# Shaping a minibinder against a rodent interleukin

Target, a rodent protein of the interleukin family: MKAQCISHCLLGMTLILYSVHTHSLRRCLISVDMRLIEKSFHEIKRALQNKDTFQNVTILSTLQSLKTIKPIDVCCVTKNLLTFYKDRVFKDHQELSPQILRNISNIANSFLYMQRALQQCQGQRWCQCSQEAINATRIVHDNYNQLEVRSAALKSLGELDIFLAWIDKNHQETSAT

Starting binder, 63 residues: MSLLKRVKKYLKSLPDEYNDYRAYFDYVNEDVDDSDELSDDQIKFMSIFLKVVKKDVKEREQQ

Here is the predicted structure of the unmutated complex.
């Protein structure tokens, strides 16, 4: 057996593992109703974004600048950003009108459900983070820390369109075939 | 009864359609120690949250 044949078999096994890894992440989120989340955000988008006075800063800038994210990193970035919203944004904001609170309550609970869905599907190592994914998450926190906490939270809520679009591109982007 | 317990009791009394409010309030305040004095920010959040939920309940009952 020539070395080329052994390399092709190993490459084939690597591609199969890579494909299974990517498919598992999509299956983990298949029960999540992203359109409900988007509807809830659209109800409050204008109110949140009109209050944002720090338009020269984008908390989620790294999501806008990423060219192509490796499938391995998609899981990691998604998990880390869900944790960022859970642990910081939803707890820090003080947008307390009825319209905003009702819709943020729905969005936050949907994010908790999505986080649990990822946790239930996590195999031991399939959602590991590359250094690029770790850096992207660190930059999000650094941008958030540059602002007063209430302003940072308000801005991050308004940037849910960036996060939701990124999720849609990277988790729901499959051929209909 | 502390403000935390008062809001939790009110939310518990509501029908299932308000479960998002219950879950969100419990989640946001999960680390709050009921034996400690509430901070000014915590009192503000809990007071306004209670007022907002009561207003939403009243508005839905009028429909």
């Amino acid at each position: 057996m020539k070395a080329q044949c052994i390399s092709h078999c190993l490459l084939g096994m690597t591609l199969i593992l890579y494909s299974v890894h990517t498919h598992s992440l999509r299956r983990c989120l298949i029960s999540v109703d992203m359109r409900l989340i988007e509807k809830s955000f659209h109800e409050i988008k204008r109110a949140l974004q009109n209050k944002d006075t720090f338009q020269n800063v984008t908390i989620l800038s790294t999501l806008q600048s990423l060219k192509t994210i490796k499938p391995i990193d998609v899981c990691c970035v998604t998990k880390n950003l869900l944790t960022f919203y859970k642990d910081r944004v939803f707890k820090d904001h003080q947008e307390l009108s009825p319209q905003i609170l009702r819709n943020i309550s729905n969005i936050a609970n949907s994010f908790l459900y999505m986080q649990r869905a990822l946790q239930q599907c996590q195999g031991q190592r399939w959602c590991q983070c590359s250094q690029e994914a770790i850096n992207a998450t660190r930059i999000v926190h650094d941008n958030y820390n540059q602002l007063e906490v209430r302003s940072a939270a308000l801005k991050s809520l308004g940037e849910l369109d960036i996060f939701l679009a990124w999720i849609d591109k990277n988790h729901q982007e499959t051929s209909a075939t | 009864m502390s403000l935390l317990k008062r809001v939790k009791k009110y939310l518990k009394s509501l029908p299932d359609e308000y479960n998002d409010y219950r879950a969100y309030f419990d989640y946001v305040n999960e680390d709050v120690d009921d034996s400690d004095e509430l901070s000014d920010d915590q009192i503000k959040f809990m007071s306004i949250f209670l007022k907002v939920v009561k207003k939403d309940v009243k508005e839905r009952e009028q429909q």

The site was mostly helical, combining the target's hydrophobic F90, L101, I104, A108 and L112 with charged K86, K91, R102 and R150, and a loop carrying Q94 and L96. The binder met it with helix 2, the following loop and helix 3. Below, residues numbered up to 63 are the binder's, and higher numbers are the target's.

All structures and outcomes here were computed, and no affinity was measured. Each round mutated the baseline, the best design up to that point.

## Helix 3 and the target's loop

Round 1 combined I48T and V52T. Binder I48 had rested against target L96, and V52 against P98 and L101. Predicted binding was stronger than for the starting design, and both mutations were carried forward. T48 still touched L96, while T52 kept valine's contacts, reached L96 and S97, and hydrogen-bonded to the L96 backbone. Threonine offers a hydroxyl on a valine-like shape, which plausibly suits an exposed loop backbone, although neither mutation was tried alone.

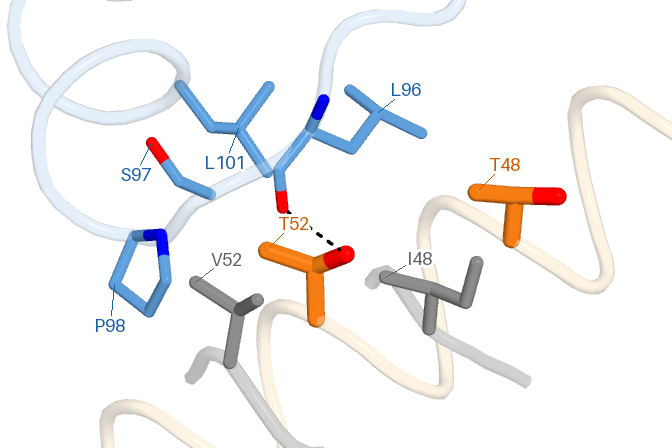
I48T and V52T beside target L96, S97, P98 and L101, with old side chains in gray, new ones in orange and target residues in blue. These views use one predicted model apiece and draw its polar contacts as dashes; only those that persist from model to model count as bonds in the text.

## Helix 2 and the basic residues around the site

Round 2 introduced V28D, replacing a valine that only grazed target F90 and K91. If tested, the variant would be expected to fall far behind the baseline. It could not be placed reliably on the target, so there were no new contacts to read. A carboxylate may be costly beside the F90 ring, and aspartate also tends to weaken helices.

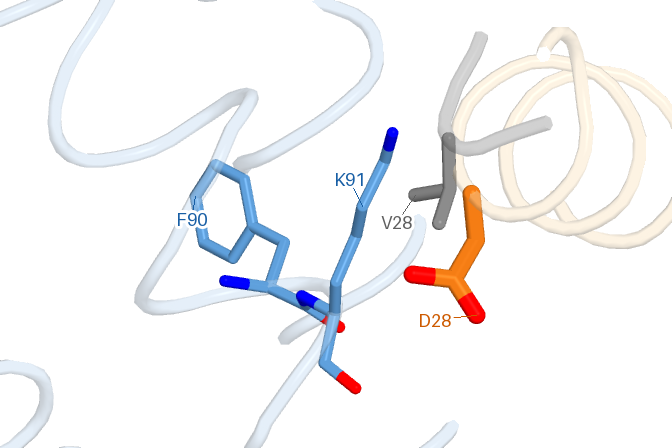
V28D with target F90 and K91.

Round 3 made Y27K. The tyrosine had lain against target K86, F90, A108 and L112 and hydrogen-bonded to Q115. Affinity was estimated to be much lower than the baseline's. Of those partners, lysine kept only K86, bringing like charges together. Binder D20 and Y21 picked up contacts, though D20 lost its backbone hydrogen bond to N109. Losing the ring's broad coverage and adding repulsion probably both contributed.

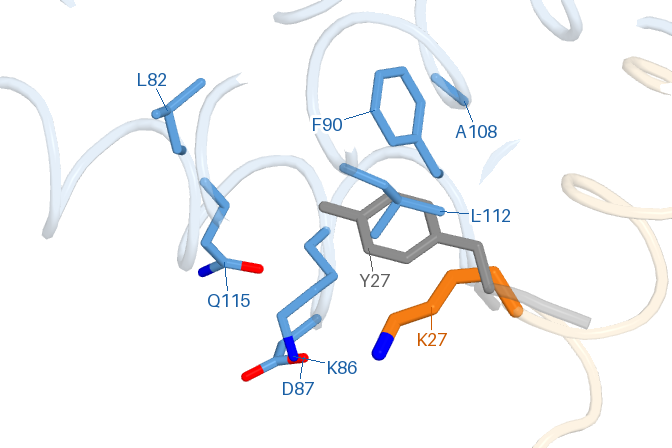
Y27K among target L82, K86, D87, F90, A108, L112 and Q115.

Round 4 tried D56K on helix 3, where the aspartate touched target P98 and formed a salt bridge with R102. Modelled binding trailed the baseline by a wide margin, and no dependable arrangement of the complex emerged. Reversing the charge would turn attraction to R102 into repulsion, a likely cause.

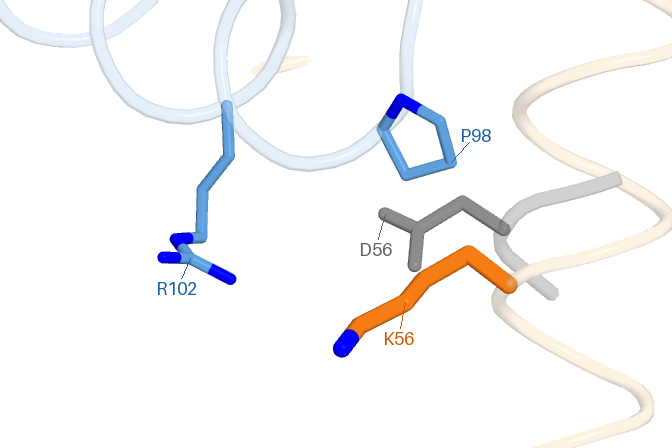
D56K near target P98 and R102.

Round 5 made E30A in the loop after helix 2. The glutamate, paired with target K91 in the starting design, had a salt bridge to K86 in the baseline. Predicted binding was far weaker. Alanine made no lasting contact, and new contacts from D20 to N109 and Y21 to S105 did not compensate. The charge pair seemed important despite coming from a loop.

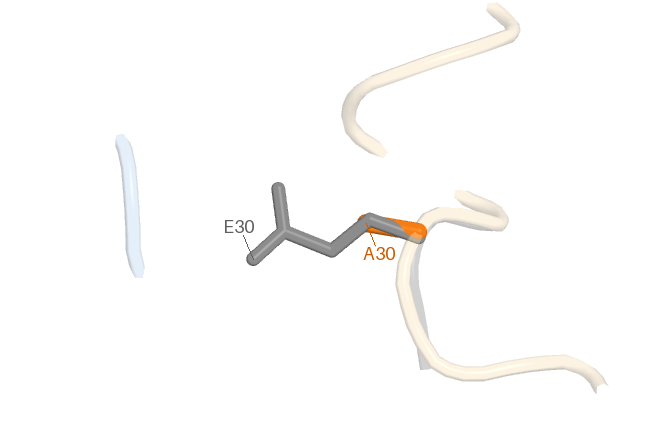
E30A with the old binder laid onto the new pose and no target residue close enough to draw.

Round 6 introduced Y21W, enlarging a helix 2 ring that leaned on target L101 and R102. The variant would be expected to come out behind the baseline. Tryptophan kept both contacts and added S105, but binder D20 lost a hydrogen bond to N109 and Y24 lost touch with L101. The bulkier ring may have unsettled its neighbours.

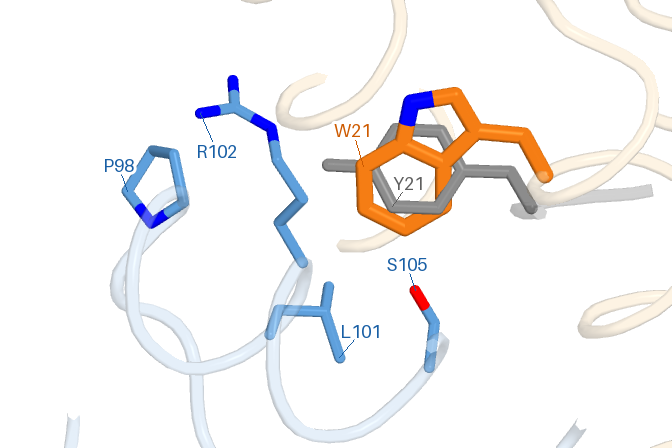
Y21W beside target P98, L101, R102 and S105.

Round 7 made D56F, again replacing the aspartate that met target P98 and R102. Estimated affinity was far below the baseline's. Phenylalanine still touched P98 but could not form the salt bridge. Since a neutral ring and a positive lysine both fared badly, the missing negative charge was the simplest shared explanation.

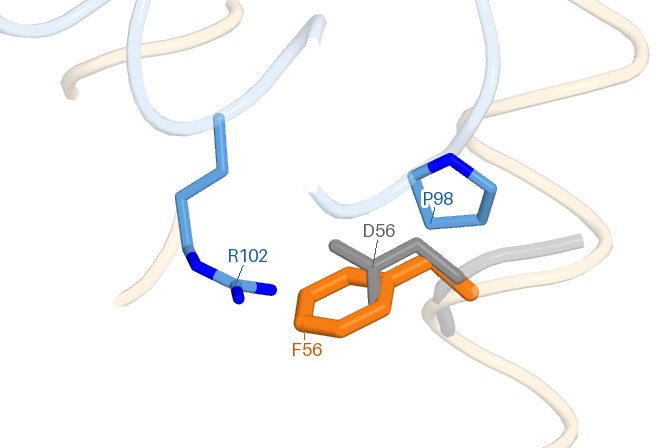
D56F with target P98 and R102.

Round 8 tried E30I, putting a branched hydrophobe in place of the glutamate paired with target K86. Computed binding fell well short of the baseline. Like alanine, isoleucine found no stable partner, suggesting that nonpolar bulk could not stand in for the carboxylate.

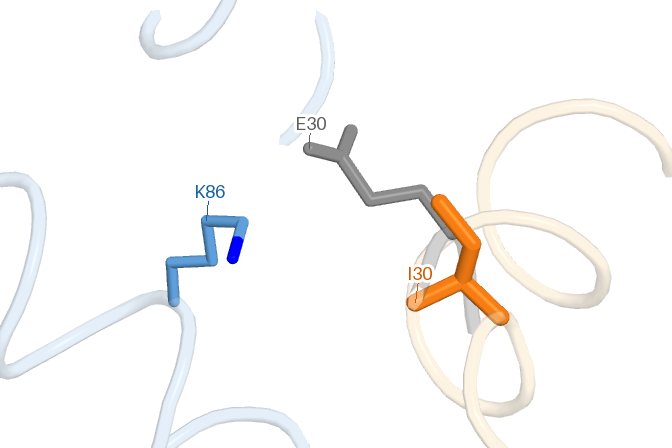
E30I near target K86.

Round 9 combined E30K and D31N. E30 held the salt bridge to target K86, while D31 had no persistent contact in this baseline. Binding was predicted to be much weaker, and neither new residue engaged the target. Loss of the E30 bridge could account for this, as in the earlier variants, so the effect of D31N remained unknown.

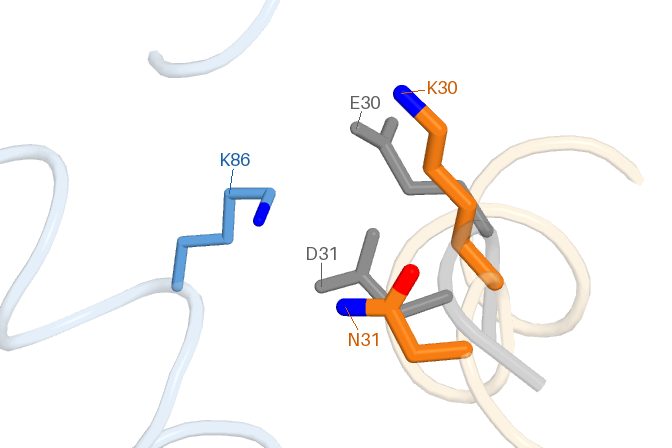
E30K and D31N with target K86.

## The surface from F90 to N109

Round 10 made Y24F. The tyrosine sat among target F90, L101, I104, S105 and A108, hydrogen-bonding to H93 and the F90 backbone. The variant would be expected to finish far ahead of the baseline, and Y24F was carried forward. Phenylalanine gave up those hydrogen bonds, kept the packing and gained a backbone hydrogen bond with N109. Binder Y21 also reached S105, while D20 lost one way of hydrogen-bonding to N109. In this largely nonpolar patch, the hydroxyl may have cost more to strip of water than its bonds repaid, or it may have kept the ring from settling.

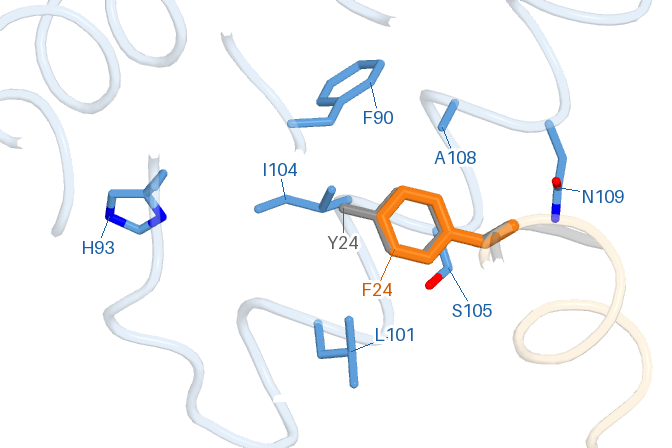
Y24F among target F90, H93, L101, I104, S105, A108 and N109.

Round 11 paired D20N with T48Q. D20 had a backbone hydrogen bond with target N109, and T48 touched L96. Estimated affinity was close to the baseline's, and neither mutation was kept. N20 retained the backbone bond, touched S105 and hydrogen-bonded to N106, and Q48 stayed against L96. Binder F24, however, lost contact with L101, which may have offset the gains.

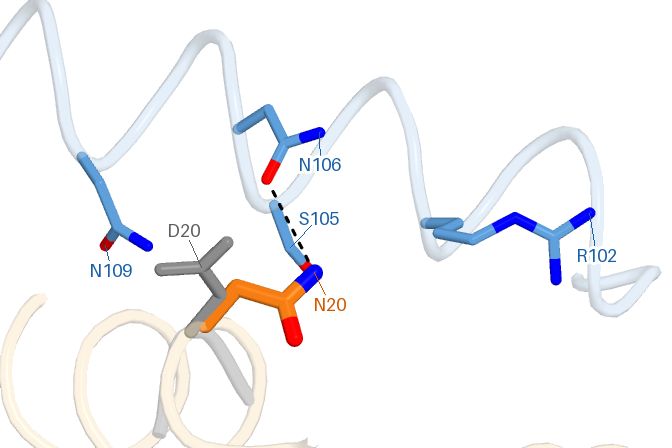
D20N with target R102, S105, N106 and N109.

Round 12 combined A23S and R60Q. A23 only brushed target N109, and R60 stood near the like charge of R102. Modelled binding resembled that of the baseline, which was retained. S23 and Q60 barely reached those same partners, and Y21 lost its contact with S105. Removing the like charge brought no evident benefit in this pair, perhaps because R60, near the binder's end, was exposed to solvent.

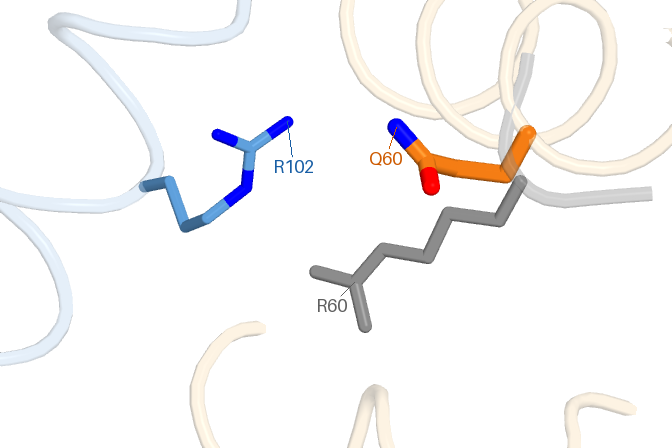
R60Q beside target R102.

Round 13 made F24E and E30L together. F24 had filled the patch around target F90 and I104, and E30 had bridged to K86. Predicted binding was far weaker than for the baseline, with no trustworthy model of the complex. Charging a hydrophobic contact and removing a salt bridge were both plausible causes. Other E30 replacements had already cost heavily, so F24E could not be assigned the blame alone.

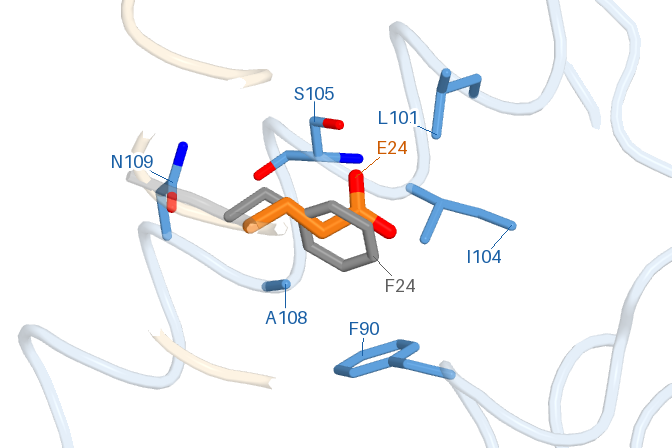
F24E with the variant laid onto the earlier design's pose, showing target F90, L101, I104, S105, A108 and N109.

Round 14 combined A23N and V28L. A23 lay just within reach of target N109, while V28 now rested on F90 and K91, with a backbone hydrogen bond to K91. The variant would be expected to finish level with the baseline, and it was not adopted. N23 hydrogen-bonded to N109, D20 packed against that residue too, and L28 added K86 to valine's contacts. Meanwhile F24 lost its bond to N109, Y27 left A108, and D31 lost a salt bridge it had acquired with K86. Gains and losses apparently balanced.

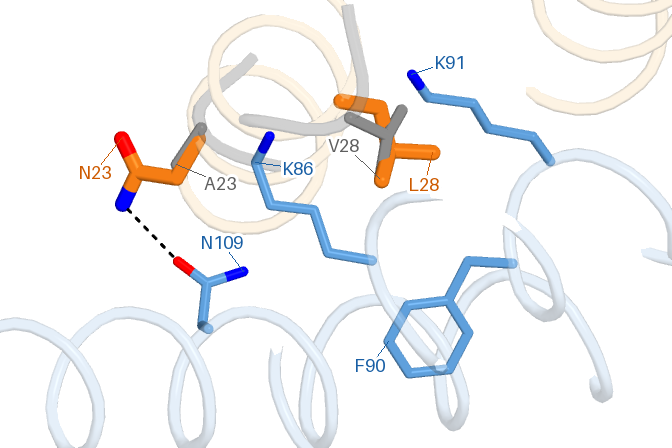
A23N and V28L with target K86, F90, K91 and N109.

Round 15 paired V28I with K54Q. V28 contacted target F90 and K91, whereas K54 on helix 3 had no regular partner. Affinity was estimated to be about the same, so the baseline stood. Isoleucine preserved valine's contacts and reached K86, and Q54 stayed clear of the target. Position 28 seemed to accept slightly larger aliphatic residues without rewarding them.

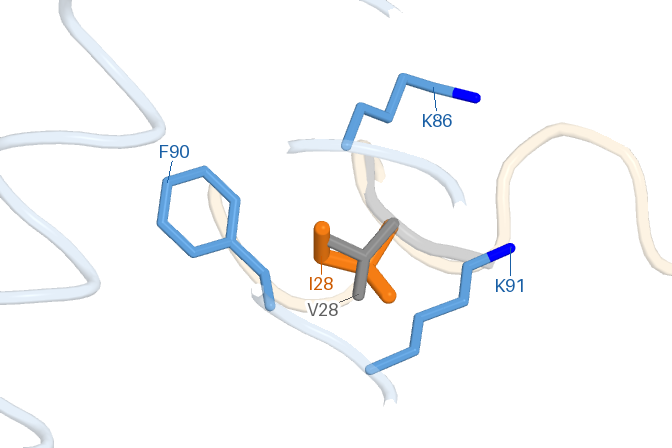
V28I beside target K86, F90 and K91.

Round 16 tried A23N alone, at the alanine that skimmed target N109. Computed binding was similar to the baseline's, and the mutation was left out. Asparagine again hydrogen-bonded to N109 and D20 again packed against it, while F24 again lost its backbone bond there. The mutation appeared to exchange one hydrogen bond for another.

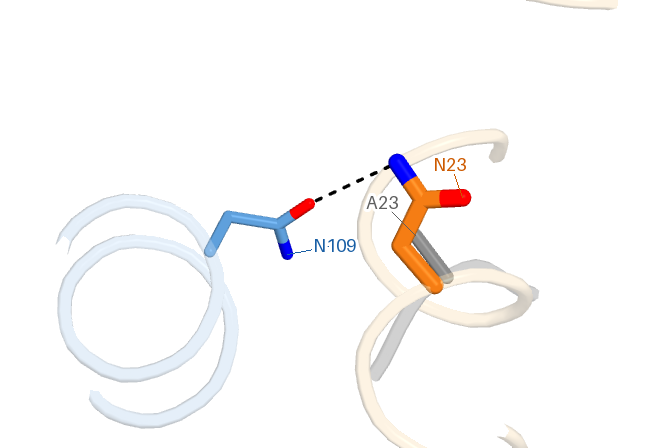
A23N next to target N109.

## Helix 3 near Q94 and R150

Round 17 combined K44R and T48E. K44 lay against target Q94 and near the like charge of R150, and T48 touched L96. Predicted binding was level with the baseline, which again stood. R44 only grazed Q94, E48 made slight contact with E95, and T52 lost its hydrogen bond to the L96 backbone. The contacts did not explain the unchanged outcome, which cautioned against crediting that bond alone for round 1.

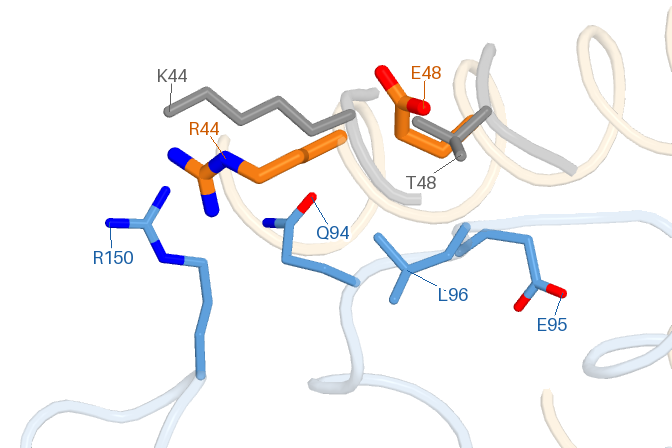
K44R and T48E near target Q94, E95, L96 and R150.

## The resulting complex

The best design overall came from round 10 and carried Y24F, I48T and V52T. It was predicted to bind far better than the starting design, with a confidently modelled interface.

Final binder: MSLLKRVKKYLKSLPDEYNDYRAFFDYVNEDVDDSDELSDDQIKFMSTFLKTVKKDVKEREQQ

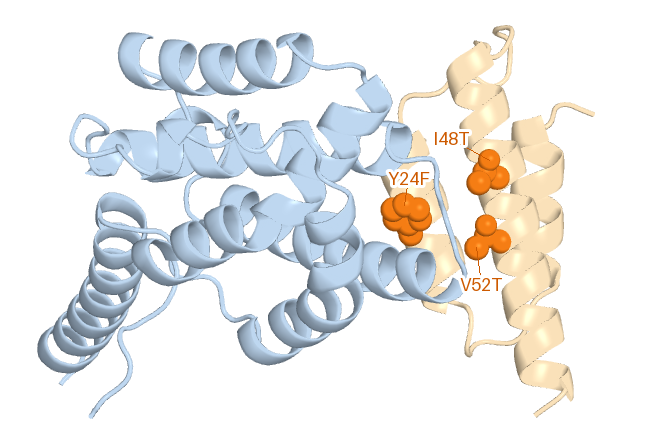
The whole final complex, with the target in pale blue, the binder in pale orange and the side chains that differ from the start as orange spheres.

## What this target wants from a binder

The predictions favored an aromatic face on helix 2. At binder position 24, phenylalanine was preferred to tyrosine against target F90, L101, I104 and A108. Tyrosine did much better than lysine at 27, where it spanned K86 to Q115, and better than tryptophan at 21. Position 28 tolerated valine, leucine or isoleucine, but not aspartate.

They also favored acidic residues on either side of that face, E30 for target K86 and D56 for R102. Every variant that replaced either was predicted to bind far more weakly.

Along the target's loop, the threonine pair at 48 and 52 was favored over the original hydrophobes, though 48 also accepted other polar residues in paired mutations. The changes tried at 20, 23, 44, 54 and 60, mostly in pairs, made little predicted difference. The main things to avoid were removing either key acid, putting charge against the hydrophobic patch, and adding bulk at 21.